Redesigning a nanobody against an AMP-binding protein from Methanosarcina

The target is an AMP-binding protein from a Methanosarcina species, and the sequence shown may be only one of its domains. The binder is a nanobody, numbered sequentially from its first residue. All structures and binding outcomes described here come from computation, not from experiment.

Target sequence: MIIDAYITEHARKTPHQTALEDGKNSISYSCLDEDINIIASSLTDFEHCRFAILAESGMHYIKILMAVYRSGNIAIPLPIELPGLSLERILDAACINNIIATKKQYLRFEDGFFERFGTVIVVSSDTSVKILRKEIKAETNTSEMRLVLYTSGT

Starting nanobody: QVKLEESGGGSVQTGGSLRLTCAASGRSISDYLMGWFRQAPGKEREFVSGIYRSGRITGYADSVKGRFTISRDNAKNTVDLQMNSLKPEDTAIYYCAADEVALPGSGYLDFEYWGQGTQVTVSS

Modelled complex:
Amino acid sequence: MIIDAYITEHARKTPHQTALEDGKNSISYSCLDEDINIIASSLTDFEHCRFAILAESGMHYIKILMAVYRSGNIAIPLPIELPGLSLERILDAACINNIIATKKQYLRFEDGFFERFGTVIVVSSDTSVKILRKEIKAETNTSEMRLVLYTSGT
Amino acid sequence: QVKLEESGGGSVQTGGSLRLTCAASGRSISDYLMGWFRQAPGKEREFVSGIYRSGRITGYADSVKGRFTISRDNAKNTVDLQMNSLKPEDTAIYYCAADEVALPGSGYLDFEYWGQGTQVTVSS
């Protein structure tokens, strides 16, 4: 991905330059690159695996998204504004077994929402990573998308 | 910071019952997932039971399902493990643990806070 190469290059060349800013906080290229590597190191055993991302918008979302990419995996961002039952419907339809959540989003759920996943990873605000469960499954290619995936919206 | 102290351990005959209590101090456990773990001599520490913050979701190791019941009382700041139909293989040091981020029944042992343990001995 061109964006990941851009981050890596600027972490070397302009390490102290601001990479991301959200009105309260900013992060330099070197700190961003380092945080992405910390998260990506938790994913080294996965290859071409799909990861649901349950993260609030902002710096943590970007770090997790880029870490999934940098580790050679596939990111499936979830719309966090939806209630857990709606998220479960999306996850069932996509057959997703792996999830990475921020601690903030993890704490929103008590009803066993995370028990459905074989792999559960939680990233705290200080970028520390906790692997709660790890089950590596080979991802099988579907030969065809269903032609009749409709009209669930409305 | 939370500090955990286990009590209720002791010796009992096979088929007997014991109730362990983990008393927490320093902070309320209402924000913590709580777990019980055990370690027999010469063996690694293993998961026994866990309970989510609300108390509605619990987990058990297969070896104790149907015999052990975990419960919590956030007002008293305690977590209990009711152990029934005890067997000699249940003999171990039992530890209480707390973490904000854990998954009951996952076998995950990287909890942030641990008690010092209480001995349970089940004789034939």

The starting design is modelled with two of its loops on the target. CDR3 does most of the work. V101 and L103 cover a largely greasy surface that includes the target's Y106, F114, V120, V122 and L132, while Y108 lies against K130, I131 and L132. Around this core, D99 forms a salt bridge with K130 and E100 forms one with K103. The A102 backbone hydrogen-bonds to Y106, and the S106 side chain hydrogen-bonds to the L132 backbone. CDR2 sits at an acidic edge: R53 pairs with E110, R56 pairs with D111, Y52 hydrogen-bonds to E115, and I57 rests on D111.

1. The first variant combines I57V in CDR2 with D110N in CDR3. I57 lies against the target's D111, and D110 makes only slight contact with K130. Applied to the starting design, the pair is predicted to favor binding, so it becomes the working design. V57 keeps the D111 contact, N110 touches nothing steadily, and Y52 no longer packs against E110. These contacts don't explain the gain, and the two replacements can't be separated.

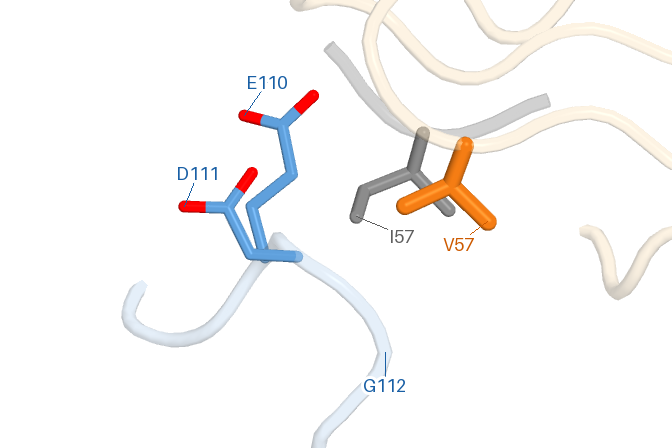
Close-up of I57V near the target's E110, D111 and G112, with the old side chain gray, the new one orange and the target blue. Only one of the repeated predictions is pictured each time, with dashes for its possible hydrogen bonds; the discussion ignores those that don't recur across predictions.

2. Next come S54R in CDR2 and A102L in CDR3. S54 hydrogen-bonds to the target's D111, and the A102 backbone hydrogen-bonds to Y106. For this variant, predicted affinity falls far below that of the working design, which stays in place. The model finds no reliable placement for either new residue. Both side chains are much larger than the ones they replace, so crowding is a plausible cause, though the blame can't be divided.

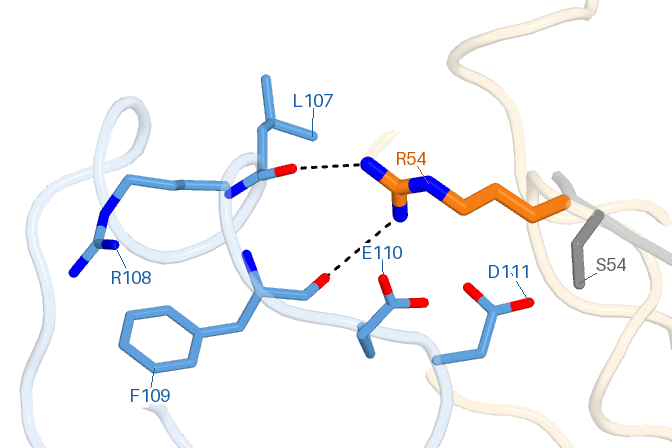
Close-up of S54R beside the target's F109, E110 and D111.

3. This variant pairs R53F with L103F. In the working design R53 lightly touches the target's Y106, L107 and F109, while L103 is buried against F114, V120, L132 and R133. Together the replacements are predicted to compromise affinity severely, and the working design stands. No trustworthy docked position emerges. F103 is still greasy but bulkier and aromatic, which may not suit the L103 site; F53 gives up a positive charge. The pair leaves open which matters more.

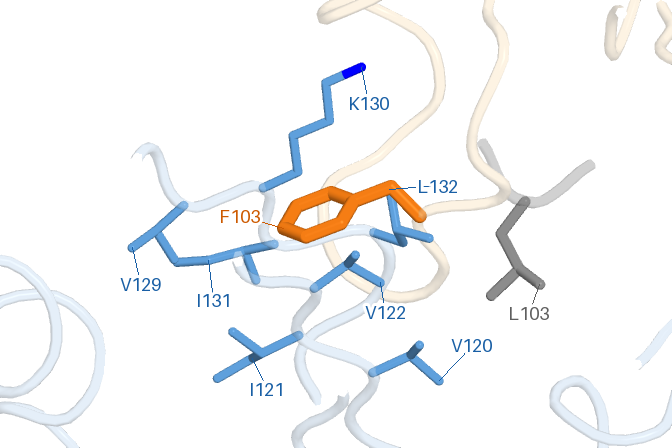
Close-up of L103F, laid onto the earlier design's pose, near the target's V120, K130 and L132.

4. S106D stands alone. The S106 side chain hydrogen-bonds to the backbone of the target's L132. The verdict is a weaker predicted binder, by a clear but not drastic margin, and the working design is kept. D106 only grazes R133, so the L132 bond is lost without a salt bridge in return. V101 gains a backbone hydrogen bond to K130, but Y108 loses its packing on I131. The missing L132 bond probably contributes to the decline.

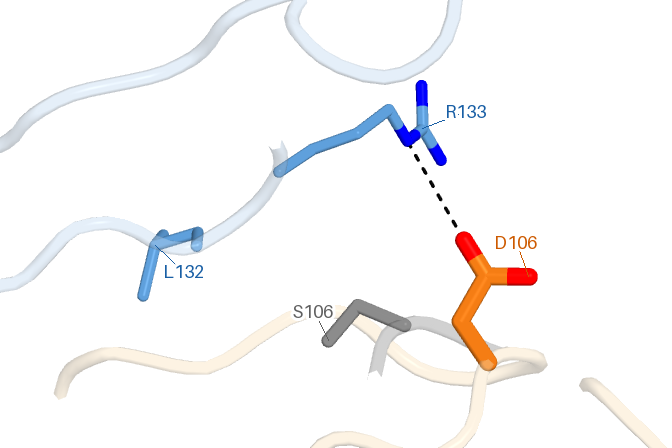
Close-up of S106D near the target's L132 and R133.

5. Y52V and E100P arrive together. Y52 hydrogen-bonds to the target's E115, and E100 packs against K103 and forms a salt bridge with it. With both replacements, the binder is predicted to bind far less tightly, and the working design is unchanged. The computed complex loses its definition. Valine can't supply tyrosine's side-chain hydrogen bond, and proline has no charge to offer K103, so either loss could contribute.

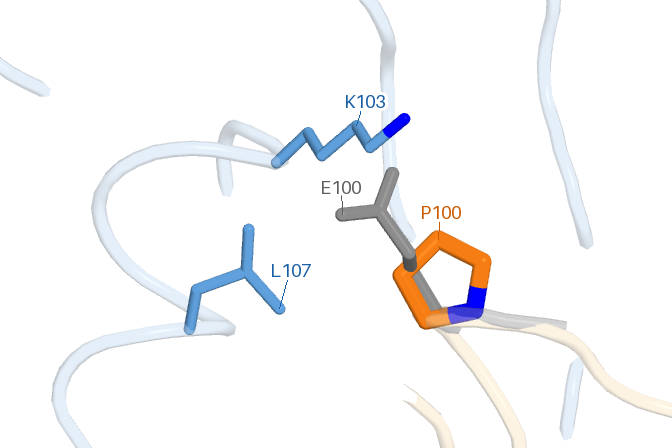
Close-up of E100P near the target's K103 and L107.

6. Here R53S is joined by E100Y. R53 makes its light contacts with the target's Y106, L107 and F109, and E100 holds K103 through charge. This variant should bind the target much less tightly than the working design, according to the prediction, and it is set aside. Neither new residue can be placed dependably. Both replacements remove a charge, and tyrosine can't restore the salt bridge to K103, but their separate effects remain unknown.

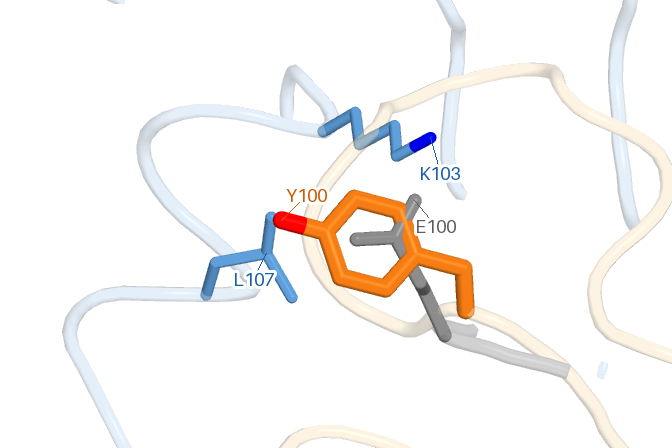
Close-up of E100Y, laid onto the earlier design's pose, near the target's K103 and L107.

7. R53F is now tested by itself, at the residue that brushes the target's Y106, L107 and F109. Applied to the working design, it is predicted to disfavor binding strongly, and it isn't carried forward. No dependable interface is modelled. Phenylalanine might seem suited to aromatic neighbors, so the listed contacts don't explain the result; losing a positive charge near E110 and D111 is one possibility. This replacement alone is enough to account for a large predicted loss in the earlier R53F and L103F pair.

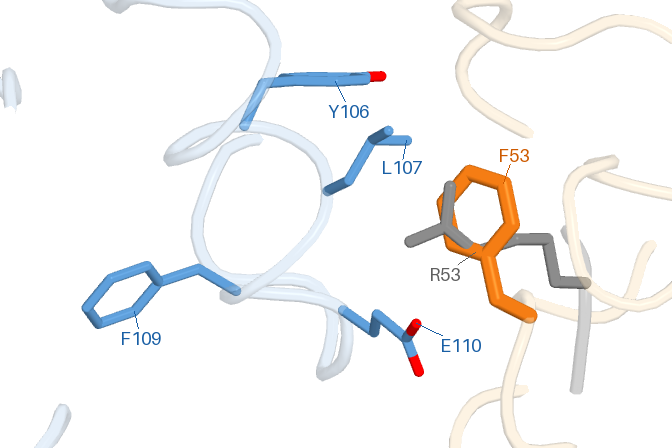
Close-up of R53F near the target's Y106, L107, F109 and E110.

8. A102P and L103Y change neighboring CDR3 residues. The A102 backbone hydrogen-bonds to the target's Y106, and L103 fills the site formed by F114, V120, L132 and R133. Predicted affinity falls steeply relative to the working design, which remains the reference. The model can't settle the loop on the target. Proline restricts the backbone, while tyrosine brings bulk and a polar group to a mostly greasy site. Either could be harmful.

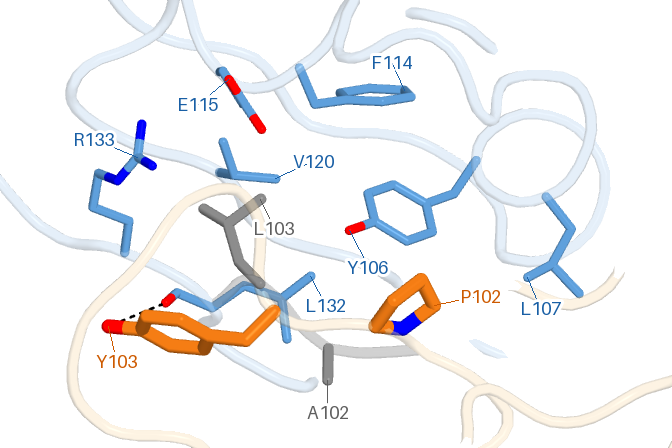
Close-up of A102P and L103Y near the target's Y106, F114, V120 and L132.

9. P104L changes a CDR3 residue that makes only slight contact with the target's E115 and R133. The replacement is predicted to boost affinity and enters the working design. The L104 backbone now hydrogen-bonds to both E115 and R133, Y52 packs on G112 and E115, and V101 gains a backbone hydrogen bond to K130. In exchange, E100 loses its packing on K103, S106 its bond to L132, and Y108 its contact with I131. Leucine's backbone is less restricted than proline's, which may make the new bonds possible.

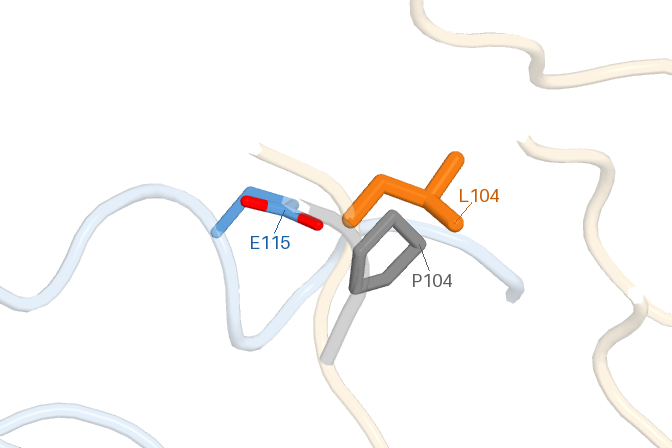
Close-up of P104L beside the target's E115.

10. Y52N and S54R both fall in CDR2. Y52 packs on the target's D111, G112 and E115 and hydrogen-bonds to E115; S54 hydrogen-bonds to D111 through both backbone and side chain. The verdict is a plainly weaker predicted binder, so the working design holds. N52 has no lasting contact, and R54 lies against E110 instead. S106 recovers its bond to L132, but L104 loses its backbone bond to E115. Asparagine is smaller than tyrosine and has no aromatic ring, a likely part of the cost.

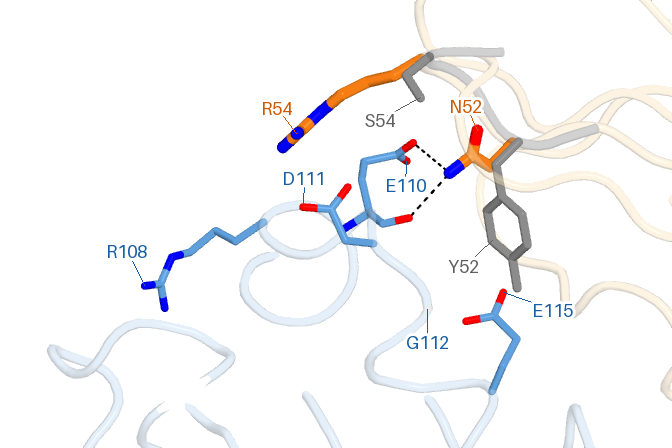
Close-up of Y52N and S54R near the target's E110, D111, G112 and E115.

11. D99R is a single replacement at the CDR3 residue that forms a salt bridge with the target's K130. With it, the binder is predicted to bind far less tightly, and the working design is retained. No convincing complex is found. The likely reason is charge: arginine and K130 are both positive, so attraction gives way to repulsion.

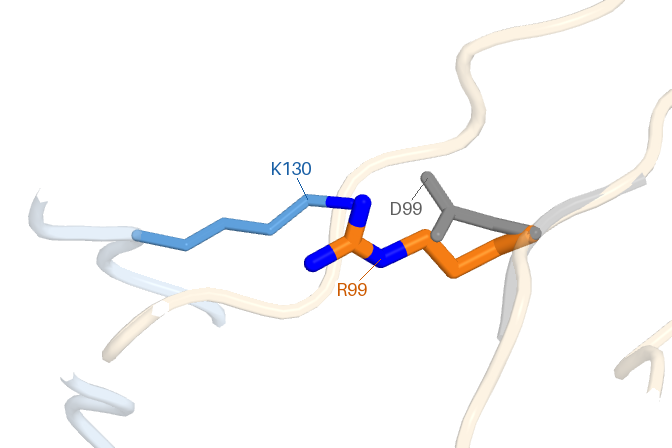
Close-up of D99R, laid onto the earlier design's pose, beside the target's K130.

12. D99E comes with V101T. D99 pairs with the target's K130, while V101 packs among K103, Y106, V122, K130 and L132 and hydrogen-bonds to K130 through its backbone. This variant is predicted to bind much less tightly than the working design and is dropped. The modelled interface is no longer well defined. Glutamate keeps the negative charge but is longer, and threonine brings polarity to a partly greasy site; the result can't be assigned to either.

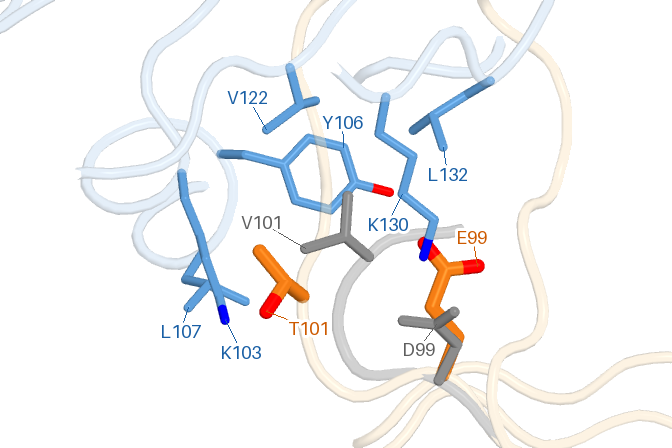
Close-up of D99E and V101T, laid onto the earlier design's pose, near the target's K103, Y106, V122 and K130.

13. Y52P and D99G affect both loops. Y52 contacts the target's D111, G112 and E115, and D99 holds K130. Applied to the working design, the pair is predicted to disfavor binding strongly, and nothing is carried over. The computed placement is unreliable. Proline lacks tyrosine's aromatic ring and hydroxyl, and glycine has no charge for K130, so both losses are plausible contributors.

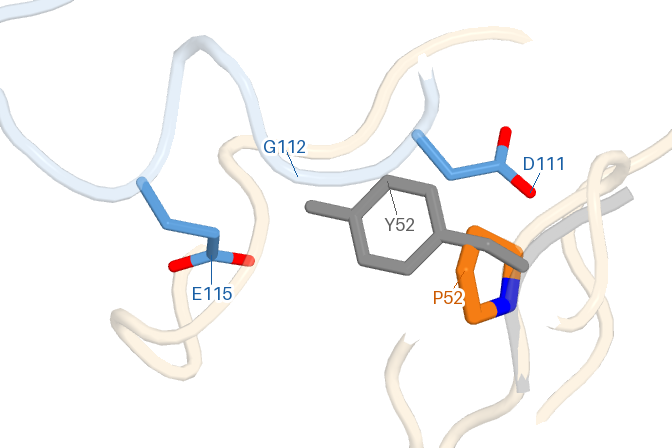
Close-up of Y52P, laid onto the earlier design's pose, near the target's D111, G112 and E115.

14. L103M exchanges one greasy side chain for another where L103 packs on the target's F114, E115, V120, L132 and R133. Predicted affinity falls plainly relative to the working design, which stays. M103 keeps all five contacts, so its own list doesn't explain the decline. The changes lie nearby: Y52 no longer packs on G112 or E115, and L104 loses its backbone bond to E115. Methionine's greater flexibility may make it a poorer anchor.

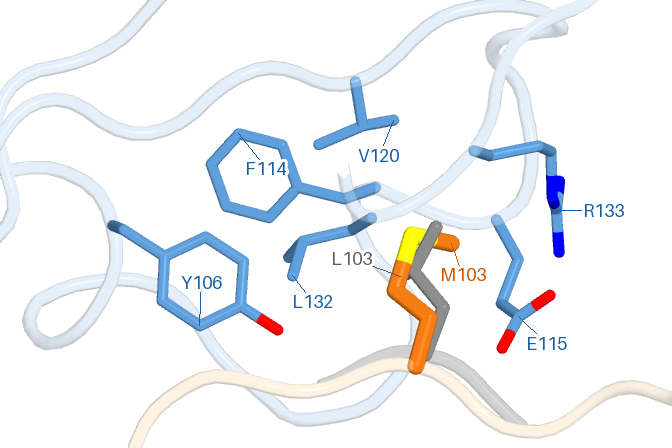
Close-up of L103M near the target's F114, E115, V120 and L132.

15. S106D returns, this time with L109K. In the current working design, neither S106 nor L109 has a steady contact with the target. The pair is predicted to boost affinity and is adopted. D106 and K109 also make no steady contact, though L104 now packs on E115. The contacts offer little explanation. S106D alone was predicted to be harmful earlier, but S106 was then bonded to L132, so the setting differs and L109K's share is unknown.

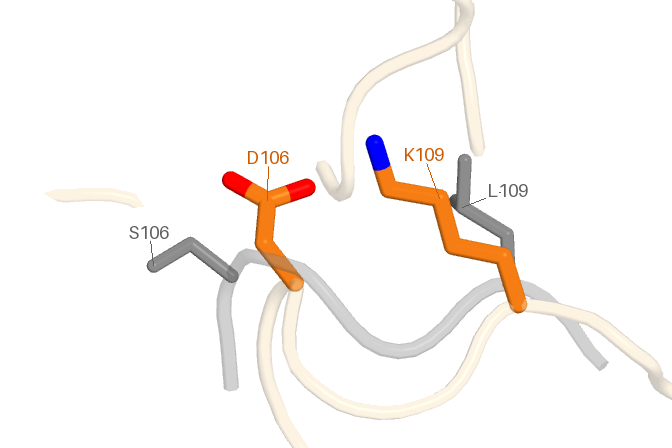
Close-up of S106D and L109K, with no target residue close enough to be drawn.

16. L104P is combined with Y108I. The L104 backbone hydrogen-bonds to the target's E115 and its side chain packs there, while Y108 packs on L132. The verdict is a far weaker predicted binder, and the working design is untouched. The model gives no dependable docking. Restoring proline again restricts the backbone at 104, and isoleucine removes an aromatic ring at 108; their effects can't be told apart.

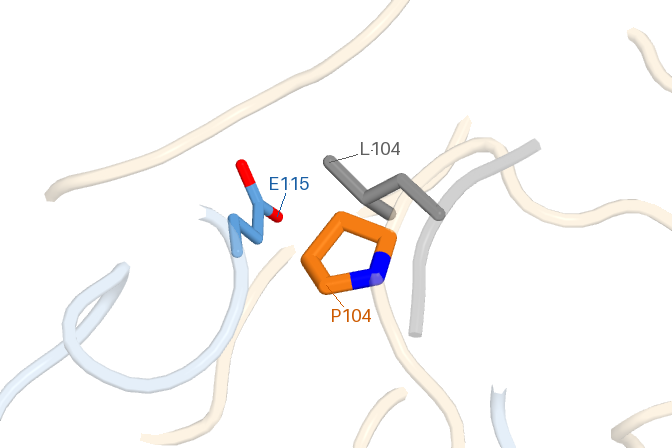
Close-up of L104P beside the target's E115.

17. Y52R and L104K are the last pair. Y52 packs on the target's D111, G112 and E115 and hydrogen-bonds to E115, where L104 also packs and makes its backbone bond. With both replacements, the binder is predicted to bind far less tightly, so neither is kept. No stable arrangement is modelled. Two positive residues might be expected to suit acidic E115, but charge evidently doesn't make up for what is lost in this prediction, perhaps including tyrosine's aromatic ring and leucine's greasy surface.

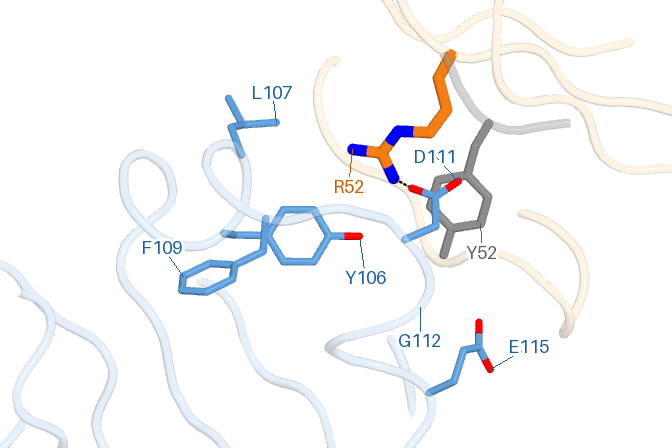
Close-up of Y52R near the target's D111, G112 and E115.

The overall best by prediction is therefore the working design from the S106D and L109K variant, which also carries I57V, D110N and P104L. Its predicted advantage over the starting design is large.

Final nanobody: QVKLEESGGGSVQTGGSLRLTCAASGRSISDYLMGWFRQAPGKEREFVSGIYRSGRVTGYADSVKGRFTISRDNAKNTVDLQMNSLKPEDTAIYYCAADEVALLGDGYKNFEYWGQGTQVTVSS

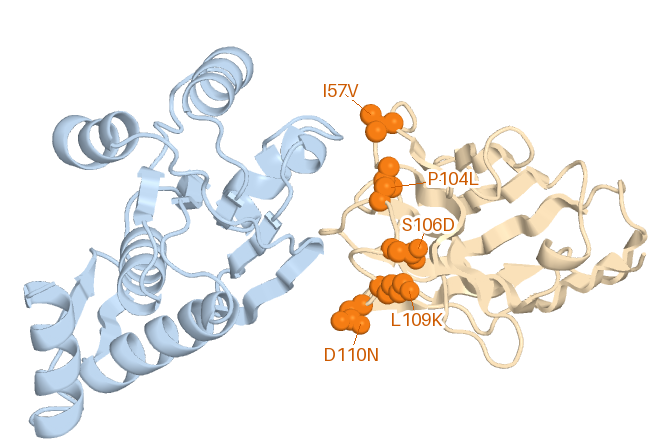
The whole final complex, with the target pale blue, the binder pale orange and the side chains that differ from the start shown as orange spheres.

What the predictions favor is a greasy CDR3 center framed by matched charges. At 103, leucine is the preferred side chain against the target's F114, V120 and L132: methionine alone is worse, and the aromatic replacements fail in pairs. V101 fills the neighboring site, though its only replacement, threonine, came with D99E. A negative residue belongs at 99 to meet K130, and arginine there is the clearest thing to avoid; aspartate is the safe choice, since glutamate was tested only in a pair. E100 suits K103, with the same doubt about its paired replacements.

Position 104 favors leucine over proline, with its backbone bonded to E115. A102 also contributes through its backbone, so a small, unrestrictive residue seems prudent there. Y108 is best kept for its packing on L132, although isoleucine was never isolated.

At the acidic CDR2 edge, the predictions favor tyrosine at 52, a small hydrogen-bonding serine at 54 and arginine at 53. Phenylalanine at 53 is costly even alone, while every replacement at 52 and 54 came with a partner. Valine at 57 is acceptable alongside D110N. Position 106 depends on its surroundings: aspartate alone is unfavorable when serine bonds to L132, but acceptable with L109K once that bond is gone.